The target is a DUF481 domain-containing protein from Bacteroidota.

Target sequence: MQGMEAKDLRFLKDKRLLICLFLYSLTFLAKAQLNESDTASFQLRTGVTGALQKGNVDLLIVSGRLDVVSNTNKALVFKSQNNSLYQEFSGFKVDNDINSRNYLYFKPFRKYYPFAMVFIQTNFRREIKNRFFGGAGYTWQVIQHSKNNLKLSGSLIYENTSFRDDQFNEGFYNGRSSIPIWRGTVYLAGWHRLFKQKVRLYYTAYWQPGIEDVPNNRASLEMGIDLPVWKGLAAALQYTYTYEQVVTSKVRQVDRILTFGLSYQIKKN

Starting nanobody, numbered sequentially along the chain, as is the target: QVQLVESGGALVQPGGSLRLSCAASGFSISNKYVRWYRQAPGKEREWVAGMKRIRRKTSYEDSVKGRFTISRDDARNTVYLQMNSLKPEDTAVYYCNVSDWISYWGQGTQVTVSS

All structures and binding outcomes here are computer predictions, not measurements.

The first variant changes the nanobody's glycine 50 to valine, arginine 53 to tyrosine and threonine 58 to alanine, a combination predicted to be deleterious. In the starting design, which serves as the baseline, these CDR2 residues only graze the target: Gly50 and Thr58 at its Phe172, and Arg53 at its Glu212 and Asp213. The variant has no reliable binding pose, and no single substitution can be blamed.

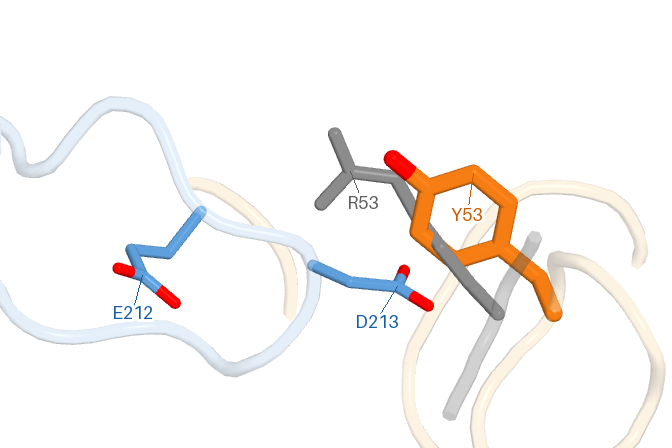
Arginine 53 to tyrosine, overlaid on the baseline pose near target Glu212 and Asp213, with the old side chain gray, the new one orange and target residues blue. Throughout, dashed lines are the polar contacts of just the one model drawn; the description keeps to bonds found in a majority of the models.

Changing serine 59 to phenylalanine in CDR2 is also predicted to be deleterious. The serine rests against the target's helical Phe172. A second aromatic ring might seem a natural partner, but the complex cannot be modelled with confidence, perhaps because a rigid ring fits poorly here.

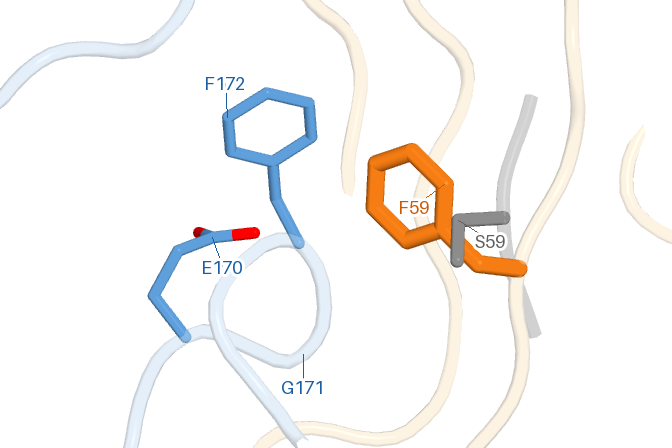
Serine 59 to phenylalanine, with target Glu170, Gly171 and Phe172.

The next variant combines tyrosine 33 to arginine, arginine 53 to tyrosine and serine 59 to methionine, and the predicted effect is deleterious. Tyr33, in CDR1, hydrogen-bonds to target Glu170 and packs against it and against Phe172, Val214 and Pro215. Replacing it while also altering the contacts of positions 53 and 59 leaves no dependable pose, and the three effects cannot be separated.

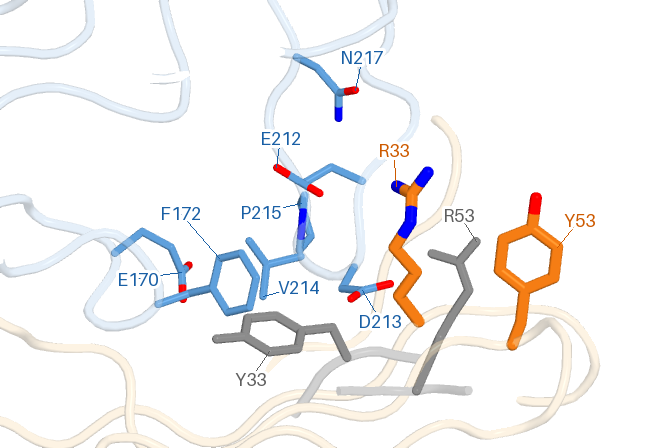
Tyrosine 33 to arginine and arginine 53 to tyrosine, with target residues including Glu170, Phe172, Glu212 and Asp213.

On its own, tyrosine 33 to tryptophan is predicted to be deleterious. The side chain stays aromatic, yet the model no longer places the nanobody with confidence. The larger ring may be hard to accommodate among the target's Glu170, Phe172, Val214 and Pro215.

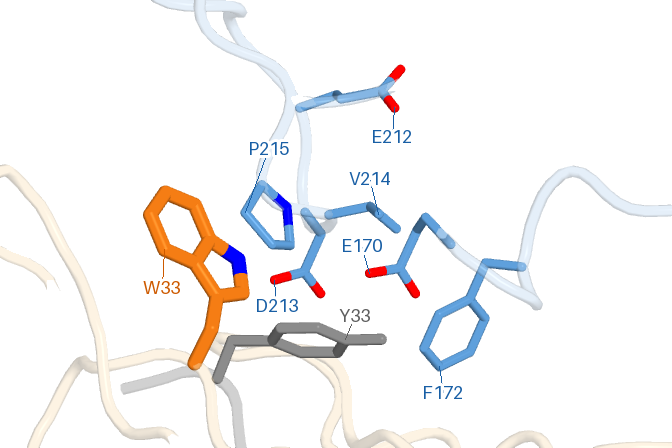
Tyrosine 33 to tryptophan, with target residues including Glu170, Phe172, Val214 and Pro215.

For serine 59 to tyrosine, the prediction is again deleterious, and the pose is uncertain. Adding a hydroxyl to the ring does not rescue it, which strengthens the inference that aromatic side chains are awkward at this position beside target Phe172.

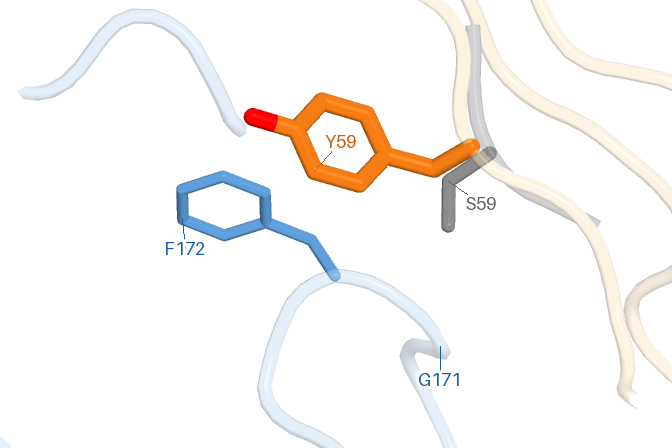
Serine 59 to tyrosine, with target Gly171 and Phe172.

Together, tyrosine 33 to serine, arginine 55 to leucine and aspartate 100 to asparagine are predicted to be deleterious. Besides losing the Tyr33 ring, the variant alters light contacts from Arg55 in CDR2 to target Asp213, and from Asp100 in CDR3 to target Pro215 and Asn217. No convincing pose emerges to show which change matters.

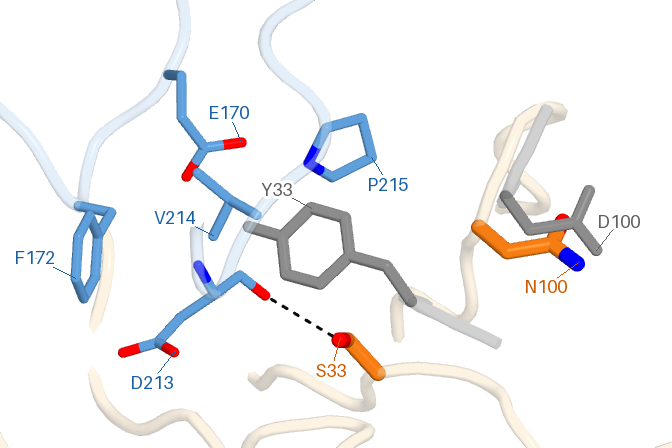
Tyrosine 33 to serine and aspartate 100 to asparagine, with target residues including Glu170, Phe172 and Pro215.

Serine 59 to arginine is predicted to be beneficial. Arginine keeps the packing on target Phe172 and adds a hydrogen bond to its backbone, while the nanobody's framework Trp47 gains packing on target Glu170. Size alone therefore does not seem to have been the problem with the aromatic residues. A flexible chain can probably lie along the ring and still bring a hydrogen-bond donor to the backbone. This variant becomes the baseline.

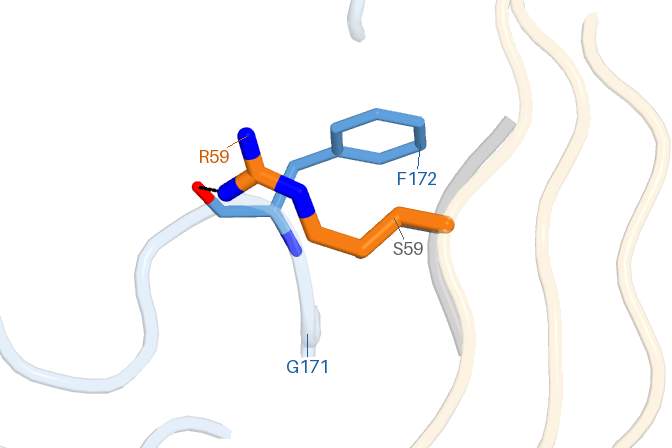
Serine 59 to arginine, with target Gly171 and Phe172.

In CDR3, serine 103 to aspartate is predicted to be beneficial as well. The serine has no consistent partner, whereas the aspartate hydrogen-bonds to target Gln245, whose amide is a suitable donor for a carboxylate. New hydrogen bonds also join the backbones of nanobody Arg53 and Ile54 to target Asp213, and that of Trp101 to target Asn217, suggesting that the whole interface settles more closely. The substitution is carried forward.

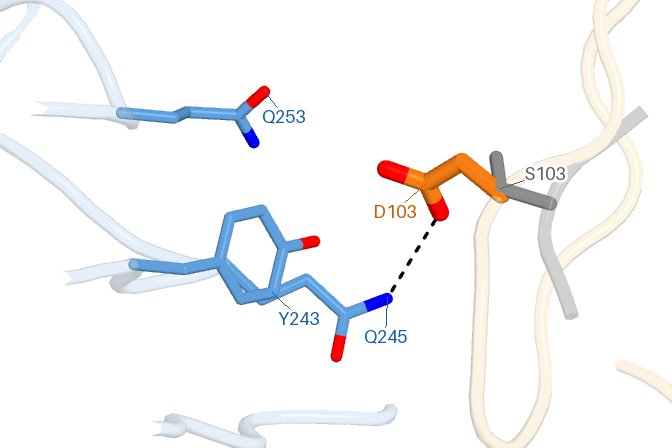
Serine 103 to aspartate, with target Tyr243, Gln245 and Gln253.

A variant with tyrosine 33 to alanine, arginine 55 to threonine and tryptophan 101 to tyrosine is predicted to be beneficial. Of the target contacts made by Tyr33, Ala33 retains only the packing on Pro215. Tyr101 still lies against target Trp207 but gives up the contacts with Pro209 and Asn217, and nanobody Trp47 loses its hold on target Glu170.

The gains center on target Asp213. Where Arg55 only brushed it, Thr55 packs against it and hydrogen-bonds through both backbone and side chain. Nanobody Arg53 adds packing and a backbone-to-backbone bond there. Smaller side chains may let CDR2 approach this loop more closely, although no substitution can be credited individually. All three enter the baseline.

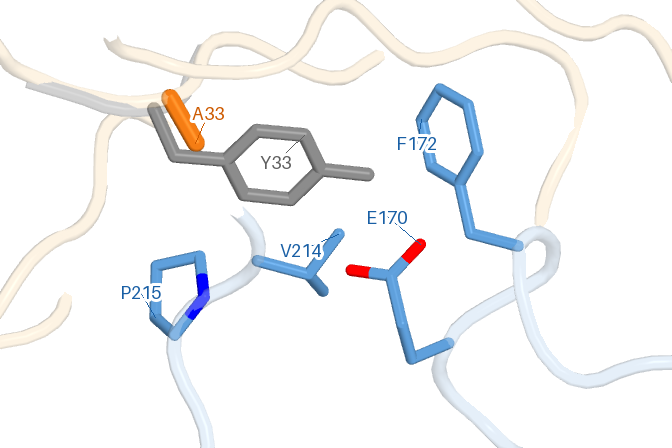
Tyrosine 33 to alanine, with target Glu170, Phe172, Val214 and Pro215.

Lysine 52 to glutamate, in CDR2, is predicted to be strongly deleterious. The lysine packs against target Phe172, Asp213 and Val214, and with glutamate no trustworthy pose remains. A shorter, negatively charged side chain probably packs less well and is repelled by this acidic loop.

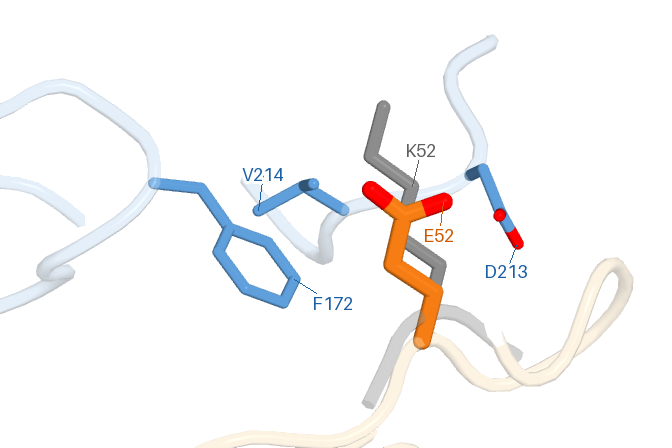
Lysine 52 to glutamate, with target Phe172, Asp213 and Val214.

The opposite charge reversal in CDR3, aspartate 100 to lysine, is predicted to be neutral. Asp100 bonds through its backbone to target Asn217, which Lys100 only grazes. Nanobody Arg53 also loses a bond to the backbone of target Glu212 and its packing on Asp213. The contacts do not explain why these losses cost so little, and the baseline stays unchanged.

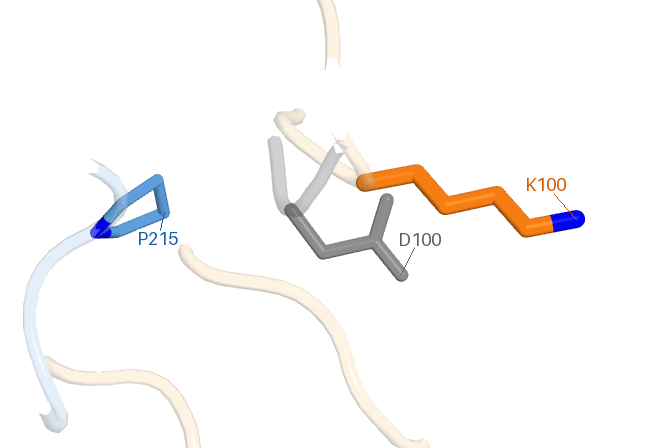
Aspartate 100 to lysine, with target Pro215.

With arginine 53 to asparagine, the predicted effect is strongly deleterious. In the baseline, Arg53 reaches the backbone of target Glu212, packs on Asp213 and bonds to it through its own backbone. The variant cannot be docked convincingly. Asparagine can donate hydrogen bonds, but it probably lacks the reach and positive charge that suit this loop.

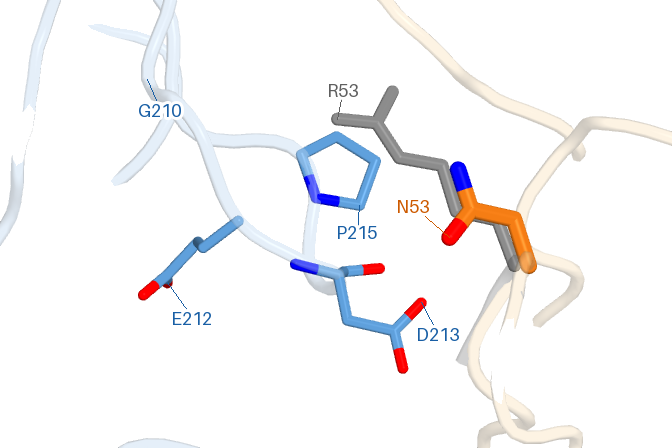
Arginine 53 to asparagine, overlaid on the baseline pose, with target Gly210, Glu212, Asp213 and Pro215.

Lysine 57 to tyrosine, also in CDR2, is predicted to be strongly deleterious. The lysine makes only glancing contact with target Phe172, and the tyrosine finds no steady partner. The pose shifts, and nanobody Arg59 loses a hydrogen bond it makes in the baseline to the backbone of target Asn174. The slight contact at position 57 does not itself account for so large an effect.

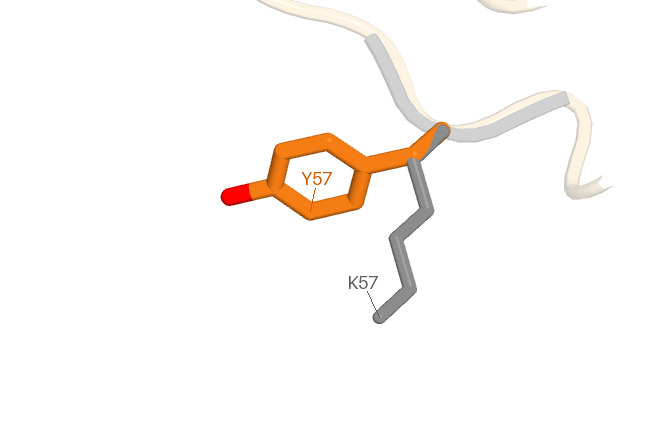
Lysine 57 to tyrosine, with the old binder overlaid on the new pose and no target residue close enough to draw.

Isoleucine 54 to histidine is predicted to be neutral. Both residues pack on target Asp213 and bond to it through the backbone, although neighboring Arg53 loses a backbone bond to that aspartate. The position seems tolerant, perhaps because its hydrogen bond needs no particular side chain. The baseline keeps isoleucine.

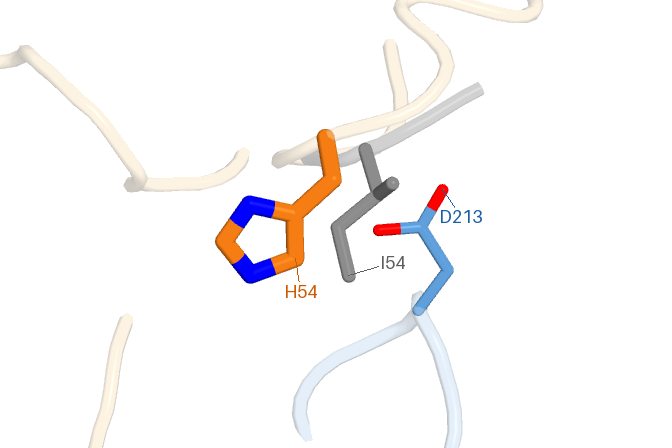
Isoleucine 54 to histidine, with target Asp213.

Serine 99 to arginine, in CDR3, is predicted to be strongly deleterious. The small serine packs against target Pro215 and hydrogen-bonds to Gln245. Arginine yields no credible pose, most likely because it is too bulky for that space.

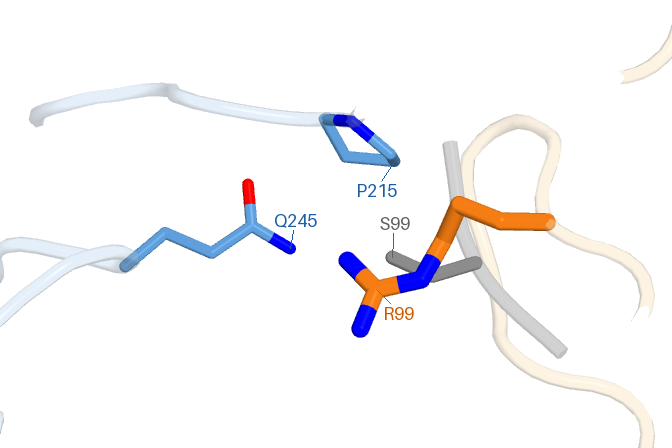
Serine 99 to arginine, with target Pro215 and Gln245.

The best design overall carries tyrosine 33 to alanine, arginine 55 to threonine, serine 59 to arginine, tryptophan 101 to tyrosine and serine 103 to aspartate. Its interface is modelled with confidence, and it is predicted to bind far better than the starting nanobody.

Final sequence: QVQLVESGGALVQPGGSLRLSCAASGFSISNKAVRWYRQAPGKEREWVAGMKRITRKTRYEDSVKGRFTISRDDARNTVYLQMNSLKPEDTAVYYCNVSDYIDYWGQGTQVTVSS

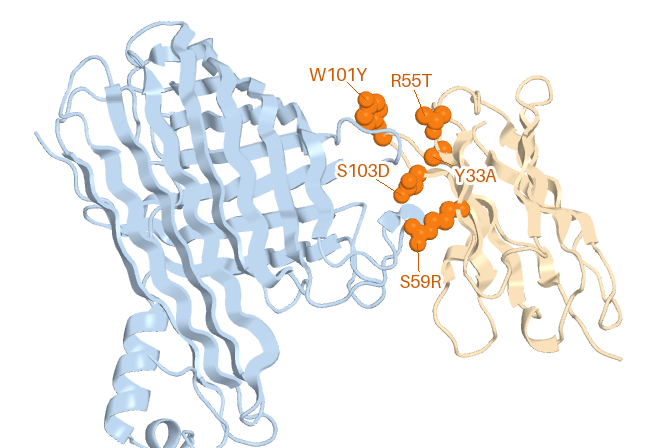
The final complex, with the target pale blue, the nanobody pale orange and the side chains that differ from the start shown as orange spheres.

Against this target, the predictions favor a CDR2 that lies close along the acidic loop at Glu212 and Asp213. That means long, positive side chains at nanobody positions 52 and 53, with backbone hydrogen bonds from positions 53 to 55. Position 54 accepts isoleucine or histidine. Beside target Phe172, position 59 does best with arginine, which both packs and reaches the backbone.

In CDR3, the favored residues are a small polar one at 99 and an aspartate at 103, both bonding to target Gln245. Alanine 33 on target Pro215, threonine 55 on Asp213 and tyrosine 101 on Trp207 are supported only as a set. Nanobody Arg35, Tyr37 and Trp47 complete the interface, through a salt bridge to target Glu170, a bond to the backbone of Asn169 and packing on Gly171, respectively, but they are never varied. The predictions argue against tryptophan at 33, a negative charge at 52, a short neutral side chain at 53, aromatic rings at 57 or 59, and bulk at 99.